# Mutating a nanobody against a Certrevirus endonuclease

The starting design was a 114-residue nanobody directed at an endonuclease from Certrevirus, whose sequence here may be just one domain. All structures were predicted, and every effect was inferred by comparing modelled interfaces rather than measured.

Target: MNPDDLLPTVTAIVGYDIYPHYLVTKGKLLPGGKVKTDCGTYAADSILRILPESDYEQYEATRRKVSSEYREKERQLRVDILKQNGVNFLPVK

Starting nanobody: QVQLQESGGGLVQAGGSLRLSCAASGSSSRIGSAGWYRQAPGKQREFVAISEPYYTFYAGSVKGRFTISRDNAKNTVYLQMNSLEPEDTAVYYCNVVIGSKEYWGQGTQVTVSA

Co-folded model of the target and the binder:
Amino acid sequence: MNPDDLLPTVTAIVGYDIYPHYLVTKGKLLPGGKVKTDCGTYAADSILRILPESDYEQYEATRRKVSSEYREKERQLRVDILKQNGVNFLPVK
Amino acid sequence: QVQLQESGGGLVQAGGSLRLSCAASGSSSRIGSAGWYRQAPGKQREFVAISEPYYTFYAGSVKGRFTISRDNAKNTVYLQMNSLEPEDTAVYYCNVVIGSKEYWGQGTQVTVSA
């Protein structure tokens, strides 16, 4: 039996260096506070929060909503700033 | 240099209790992630309990009997072991993160007799 199979599966909130981006992922909680996923292992200092496995769907759904709302507000702000400066030749989306 | 001192192990009869301690010295940084692992003779090391800042995780075999805790002022992690069974016999190791570096204790023997 692989020892990692007995480690708890957790939900991890992983921070990016570009605010406000973050990742919600699942993986095995390793010694040293690391999280091993199918895509690699995240170091403890990149992880903002460790949560139960069952929290994954809730937090991932929230991340998607936040990301979508942020992108729409950014798009609208850019459009507003362009209009204020007389820029009317750029395509919108 | 960070050093971990484990204590509290020993011989106990089934149904008894022990409290393991893992004290960190040599750093002003607090313990972040902390956990207890154990290795019985001839078996691979397995997780027992892990304390993260917001959540605590237990192996199924110890849930309800063992409690991990910590005292941040003393930079010490504890494992309270109640209702001990012979199957809990192992060397117990603490694992902690201090200043983004991982440290392991030297191990303490726990022996549970029938």
């Amino acid at each position: 039996m692989n020892p990692d199979d007995l480690l708890p599966t957790v939900t991890a909130i992983v921070g990016y260096d570009i605010y406000p981006h973050y990742l919600v992922t699942k993986g095995k909680l390793l010694p040293g506070g690391k999280v091993k996923t199918d895509c690699g292992t995240y170091a403890a200092d990149s992880i903002l929060r460790i949560l139960p496995e069952s929290d994954y769907e809730q937090y991932e759904a929230t991340r998607r909503k936040v990301s979508s709302e942020y992108r729409e507000k950014e798009r609208q702000l850019r459009v507003d700033i362009l209009k204020q400066n007389g820029v009317n030749f750029l395509p919108v989306k | 240099q960070v050093q971990l001192q484990e204590s509290g192990g020993g011989l106990v009869q089934a149904g008894g209790s022990l409290r393991l301690s893992c004290a960190a010295s040599g750093s002003s940084s607090r313990i972040g992630s902390a956990g207890w692992y154990r290795q019985a003779p001839g078996k691979q090391r397995e997780f027992v309990a892990i304390s993260e800042p917001y959540y605590t995780f237990y192996a199924g075999s110890v849930k309800g009997r063992f409690t991990i805790s910590r005292d941040n002022a003393k930079n010490t992690v504890y494992l309270q072991m109640n209702s001990l069974e012979p199957e809990d016999t192992a060397v117990y190791y603490c694992n902690v993160v201090i200043g983004s570096k991982e440290y392991w204790g030297q191990g303490t023997q726990v022996t549970v007799s029938a």

Numbering is sequential along each chain, not by an antibody scheme. The nanobody's CDR2 lay across the target's strands, around Val10, Leu29 and Arg49 to Leu51. CDR3 and the framework residues Tyr37 and Trp104 met the target loop containing Pro31 and Gly32, while framework Gln44 and Phe47 touched the target's N-terminal loop.

Each round tested a nanobody mutation against the reference, the best design up to that point. The reference changed only when a mutation improved on it.

## Round 1: glycine 32 to phenylalanine

Mutating glycine 32 to phenylalanine in CDR1 reduced predicted binding. The glycine had no consistent contact with the target, and the mutant could not be placed reliably, so the contacts offered no explanation.

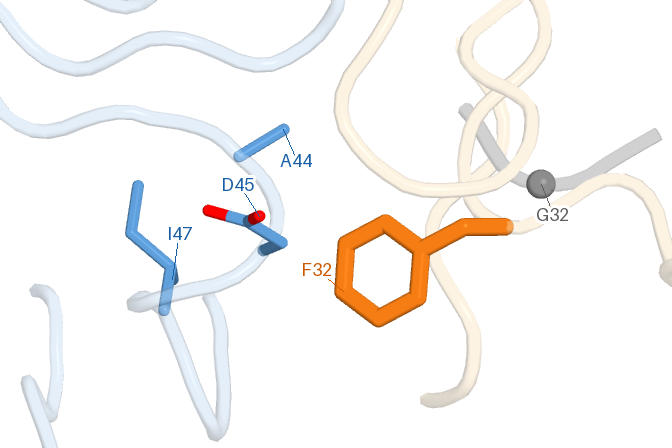
Glycine 32 to phenylalanine near target Ala44, Asp45 and Ile47, with the old side chain gray, the new one orange and target residues blue. Throughout, dashed lines are the polar contacts of just the one model drawn; the text follows the consensus of the predictions, so the two can differ.

## Round 2: glutamate 102 to leucine

Computed binding went down with glutamate 102 to leucine. This CDR3 glutamate had touched target Gly32 and formed a salt bridge with target Lys34. Losing the charge may have mattered, although the mutant's position was too uncertain to tell.

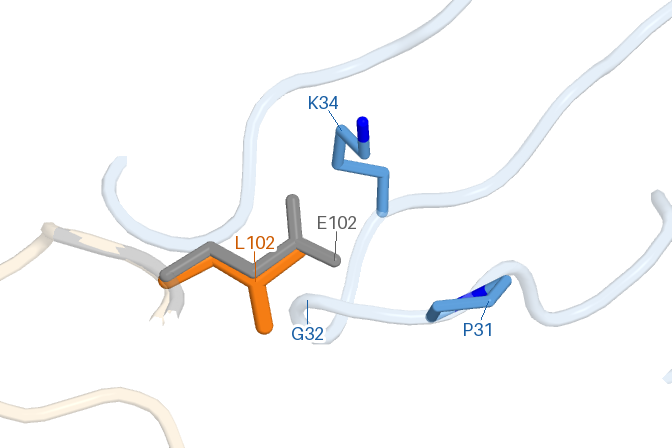
Glutamate 102 to leucine, laid onto the earlier pose, with target Pro31, Gly32 and Lys34.

## Round 3: glutamate 52 to tyrosine

Glutamate 52 to tyrosine, in CDR2, was predicted to stabilize the complex and became the reference. The glutamate had rested against target Leu29 and Ile50, a greasy setting for a charge. Tyrosine contacted target Gly33, Ala44, Ile47 and Ile50 and hydrogen-bonded to the Gly33 backbone, its ring probably suiting this nonpolar patch better. Contacts shifted elsewhere too, with the nanobody's Phe47 trading target Leu6 and Leu7 for Leu29.

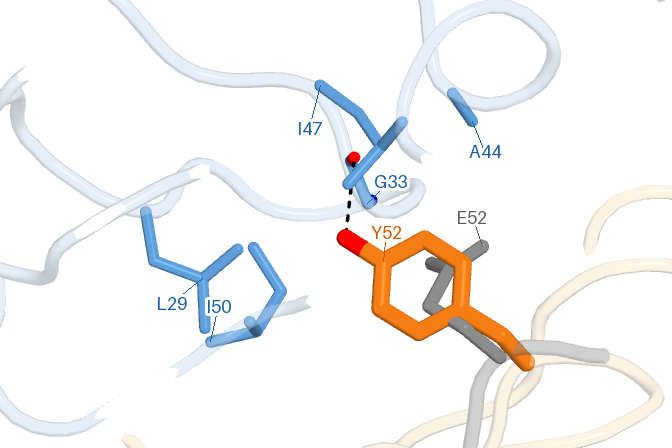
Glutamate 52 to tyrosine, the old binder laid onto the new pose, with target Leu29, Gly33, Ala44, Ile47 and Ile50.

## Round 4: phenylalanine 57 to lysine

Predicted affinity decreased sharply with phenylalanine 57 to lysine. This CDR2 ring had covered target Val10, Leu29, Ile50, Leu51 and Pro52. No dependable binding mode emerged for the mutant, plausibly because a flexible, charged chain is a poor partner for so hydrophobic a surface.

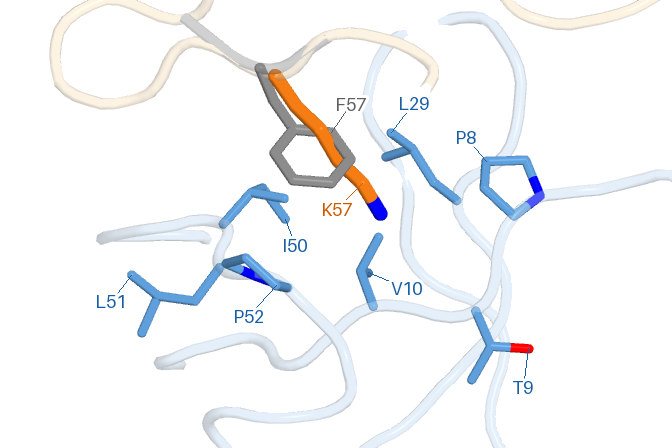
Phenylalanine 57 to lysine, laid onto the earlier pose, with target Val10, Leu29 and Ile50 to Pro52.

## Round 5: tyrosine 55 to phenylalanine

Tyrosine 55 to phenylalanine improved predicted binding and was carried forward. The CDR2 tyrosine had touched target Arg49 and Ile50, whereas phenylalanine lay along the whole stretch from Ile47 to Ile50. Without the hydroxyl, the ring may have settled more comfortably against the strand.

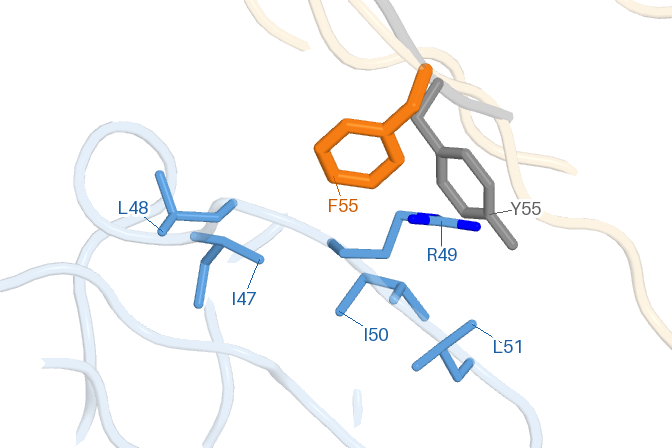
Tyrosine 55 to phenylalanine beside target Ile47 to Leu51.

## Round 6: asparagine 95 to glycine

Asparagine 95 to glycine, in CDR3, was predicted to be very harmful. The asparagine had hydrogen-bonded to the backbone of target Gly32. Removing the side chain probably cost an anchor on that loop, and the mutant's placement became uncertain.

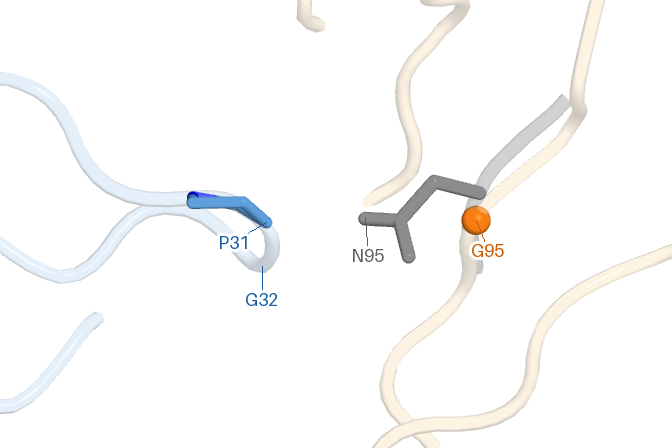
Asparagine 95 to glycine beside target Pro31 and Gly32.

## Round 7: phenylalanine 55 to glycine

With phenylalanine 55 to glycine, computed binding went down. Glycine kept none of the ring's contacts with target Ile47 to Ile50, a loss that likely outweighed a new contact between the nanobody's Glu102 and target Gly32.

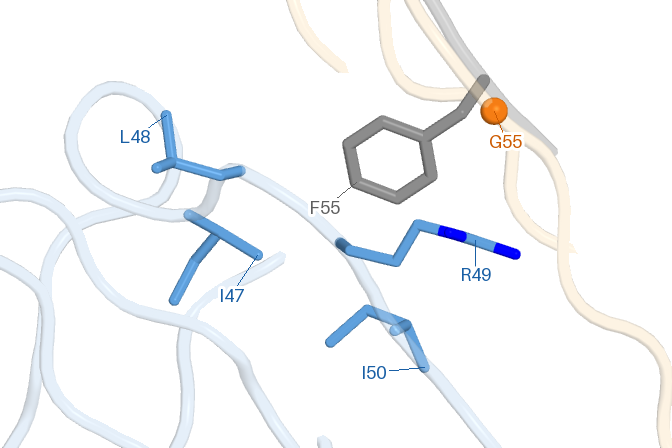
Phenylalanine 55 to glycine beside target Ile47 to Ile50.

## Round 8: phenylalanine 57 to tyrosine

Predicted affinity increased with phenylalanine 57 to tyrosine, which became the reference. The ring left target Leu29 but stayed on Val10, Ile50, Leu51 and Pro52. Farther away, the nanobody's framework gained a grip on the target's N-terminal loop: Arg45 formed a salt bridge with target Asp5 and a main-chain hydrogen bond with target Leu6, which Glu46 also touched. The benefit may have come from this altered seating, since the hydroxyl showed no hydrogen bond to the target.

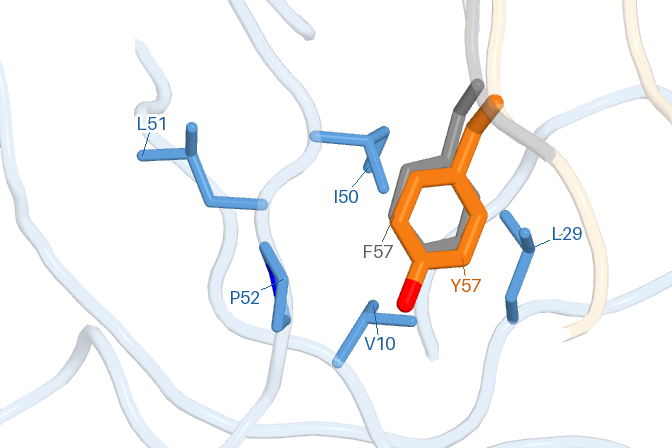
Phenylalanine 57 to tyrosine among target Val10, Leu29 and Ile50 to Pro52.

## Round 9: phenylalanine 55 to tyrosine

Changing phenylalanine 55 to tyrosine was predicted to destabilize the complex. Tyrosine still lay against target Leu48 to Ile50, but met Ile47 through a hydrogen bond to its backbone in place of nonpolar contact. As in round 5, the plain ring was preferred, perhaps because the bond did not repay the cost of stripping water from the hydroxyl.

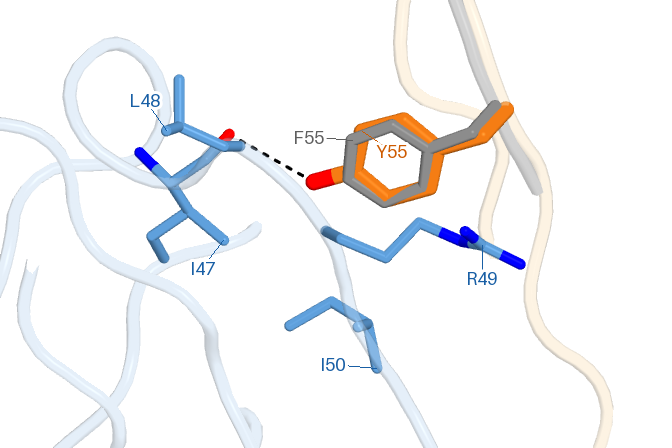
Phenylalanine 55 to tyrosine beside target Ile47 to Ile50.

## Round 10: glycine 32 to phenylalanine

On the current reference, glycine 32 to phenylalanine left predicted binding essentially unchanged and was not kept. The ring reached target Ala44 and Asp45, where glycine had made no lasting contact, and the nanobody's Ser33 hydrogen-bonded to the backbone of target Gly32. These additions brought no net benefit, but the contrast with round 1 suggested that a mutation's effect depends on the surrounding design.

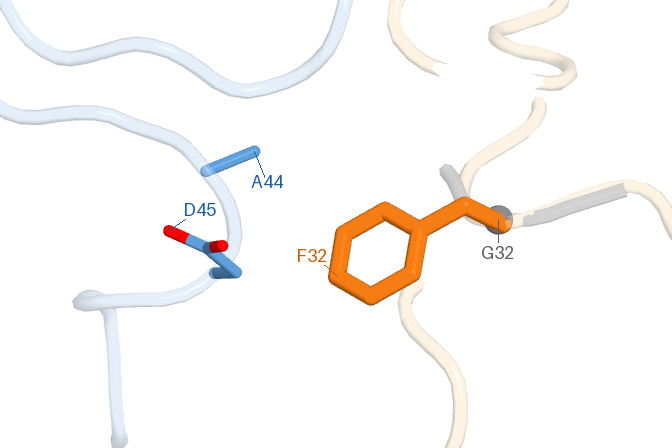
Glycine 32 to phenylalanine beside target Ala44 and Asp45.

## Round 11: phenylalanine 55 to leucine

Phenylalanine 55 to leucine greatly reduced predicted binding. Leucine retained target Leu48 to Ile50 but missed Ile47, and the framework's grip on target Asp5 and Leu6 disappeared. Local contacts alone did not explain why the penalty exceeded that of glycine, which had been tested before that grip formed.

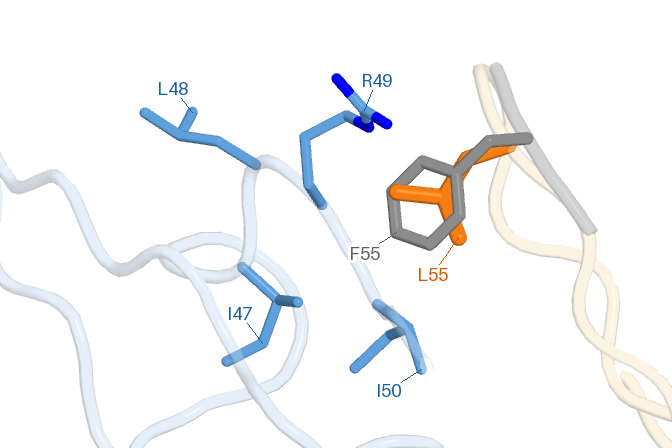
Phenylalanine 55 to leucine beside target Ile47 to Ile50.

## Round 12: asparagine 95 to leucine

Computed binding went down steeply with asparagine 95 to leucine. Though similar in size, leucine only leaned on target Pro31 and could not hydrogen-bond to Gly32. The nanobody's Ser33, Tyr37 and Glu102 picked up hydrogen bonds to that loop's backbone, but these apparently could not offset losing both the asparagine's bond and the framework contacts with target Asp5 and Leu6.

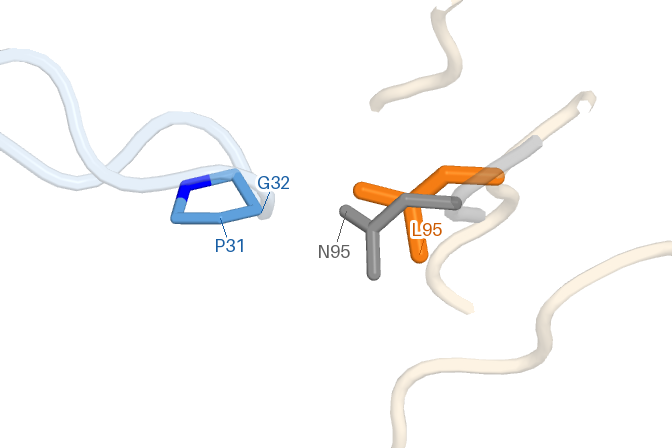
Asparagine 95 to leucine beside target Pro31 and Gly32.

## Round 13: valine 97 to glutamine

Valine 97 to glutamine, in CDR3, was predicted to be harmless, though no improvement. Valine had rested on target Gly32, while glutamine only grazed Gly32 and Ala44. Either the valine contributed little, or a new hydrogen bond from the nanobody's Ser33 to target Gly32 compensated.

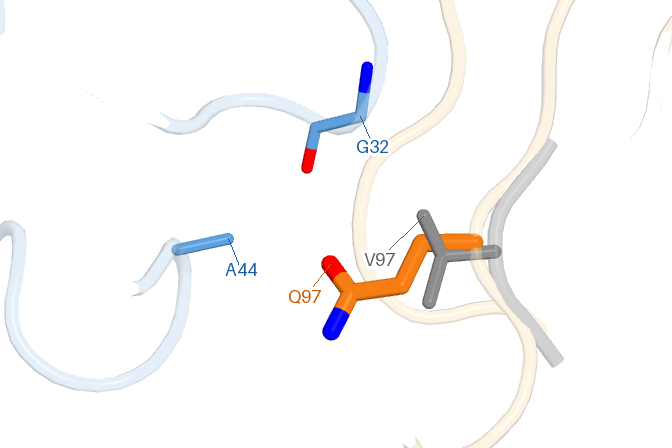
Valine 97 to glutamine near target Gly32 and Ala44.

## Round 14: tyrosine 52 to phenylalanine

Predicted affinity held about level with tyrosine 52 to phenylalanine, so tyrosine stayed. The ring kept its contacts with target Gly33, Ala44, Ile47 and Ile50 but lost the hydrogen bond to Gly33. This suggested that the ring had supplied most of the gain in round 3, although the nanobody's Ser33 again added a bond to target Gly32.

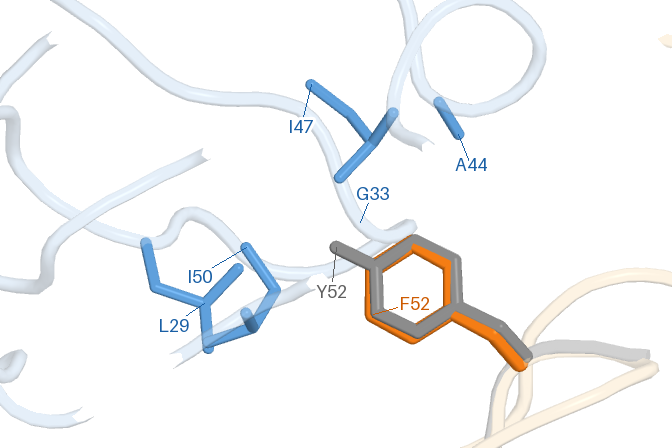
Tyrosine 52 to phenylalanine among target Leu29, Gly33, Ala44, Ile47 and Ile50.

## Round 15: tyrosine 57 to asparagine

Tyrosine 57 to asparagine was predicted to destabilize the complex severely. The short, polar side chain touched only target Ile50, giving up Val10, Leu51 and Pro52, and the framework released target Asp5 and Leu6. Asparagine seemed unable to span the patch.

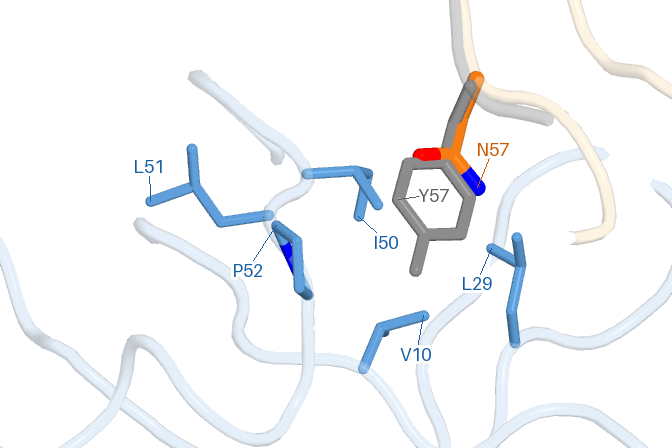
Tyrosine 57 to asparagine among target Val10, Leu29 and Ile50 to Pro52.

## Round 16: tyrosine 57 to leucine

For tyrosine 57 to leucine, predicted binding was greatly reduced. Leucine likewise reached only target Ile50, and the framework contacts with Asp5 and Leu6 were lost. Gains elsewhere, including a salt bridge from the nanobody's Glu102 to target Lys34, did not compensate. Hydrophobicity without a broad ring appeared insufficient.

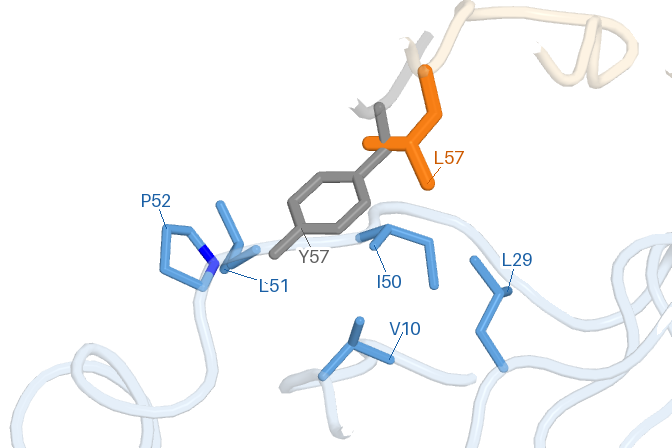
Tyrosine 57 to leucine among target Val10, Leu29 and Ile50 to Pro52.

## Round 17: isoleucine 50 to leucine

Mutating the nanobody's isoleucine 50 to leucine, in CDR2, was predicted to be very harmful. Isoleucine had only brushed target Leu29 and Gly33. Leucine engaged them more fully, yet the framework lost target Asp5 and Leu6. Its different branching may have nudged the nanobody out of its favored position.

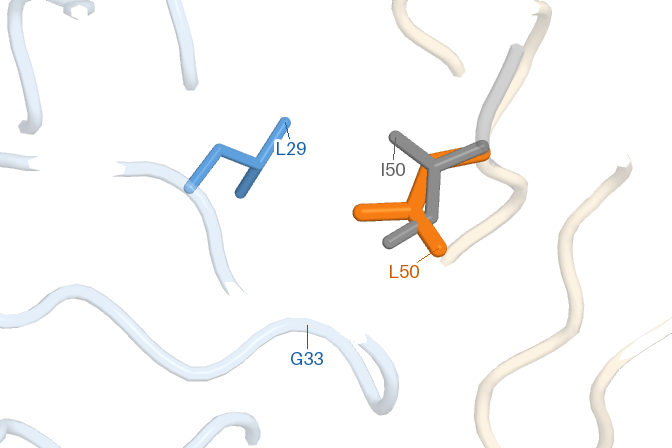
Isoleucine 50 to leucine beside target Leu29 and Gly33.

## Round 18: tyrosine 57 to arginine

Predicted affinity decreased markedly with tyrosine 57 to arginine, and the mutant could not be positioned with confidence. As with lysine, length was apparently no substitute for an uncharged ring over target Val10 and Ile50 to Pro52.

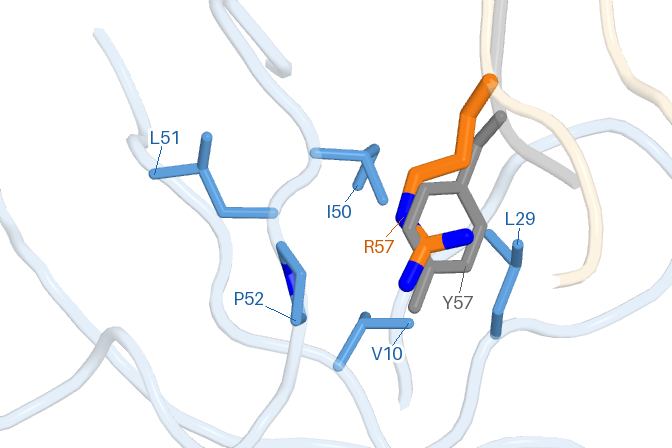
Tyrosine 57 to arginine among target Val10, Leu29 and Ile50 to Pro52.

## Round 19: asparagine 95 to lysine

Asparagine 95 to lysine sent computed binding far down and yielded no trustworthy model of the complex. Lysine can donate hydrogen bonds, but was probably too long, or its charge too costly to bury, to replace the amide at target Gly32.

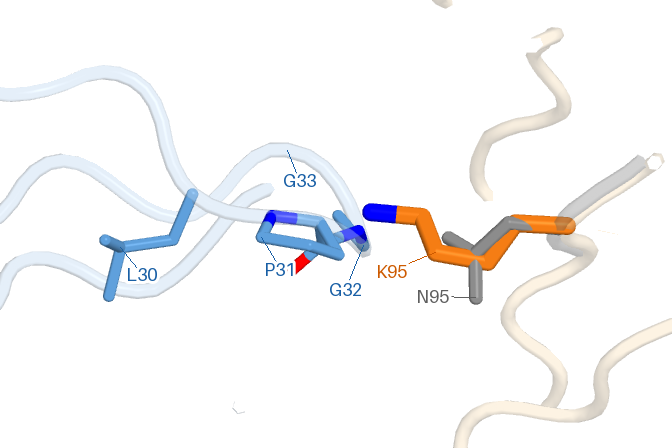
Asparagine 95 to lysine, laid onto the earlier pose, with target Leu30 to Gly33.

## The final design and the target's preferences

The best design was the reference from round 8, combining glutamate 52 to tyrosine, tyrosine 55 to phenylalanine and phenylalanine 57 to tyrosine. Its predicted binding was much improved over the start, and its interface was modelled with confidence.

Final nanobody: QVQLQESGGGLVQAGGSLRLSCAASGSSSRIGSAGWYRQAPGKQREFVAISYPYFTYYAGSVKGRFTISRDNAKNTVYLQMNSLEPEDTAVYYCNVVIGSKEYWGQGTQVTVSA

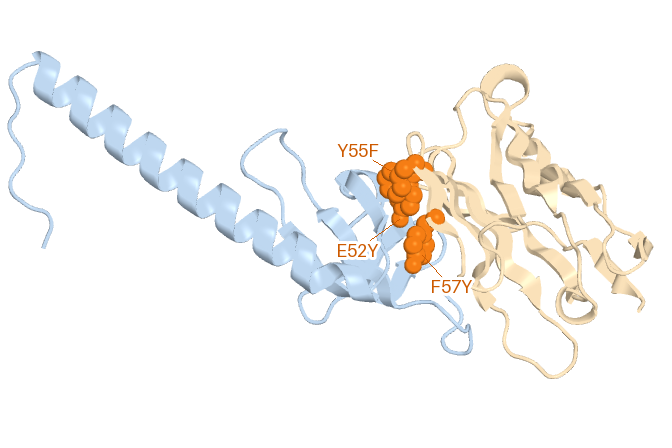
The final complex, with the target pale blue, the nanobody pale orange and side chains that differ from the start as orange spheres.

The predictions favored aromatic CDR2 side chains gathered around target Ile50. Position 52 accepted tyrosine or phenylalanine against target Gly33, Ala44 and Ile47. Position 55 preferred phenylalanine along target Ile47 to Ile50, and position 57 preferred tyrosine over target Val10, Leu51 and Pro52. The models also favored keeping the nanobody's Ile50, the Asn95 amide on the backbone of target Gly32 and, on thinner evidence, Glu102. Framework residues 44 to 47 held the target's N-terminal loop, and their hold on Asp5 and Leu6 weakened in several of the poorest mutants.

The predictions argued against glutamate at 52, charged or smaller side chains at 57, and a hydroxyl or a missing ring at 55. Leucine at 50 and glycine, leucine or lysine at 95 were also disfavored, while the substitutions tried at nanobody positions 32 and 97 offered no predicted gain.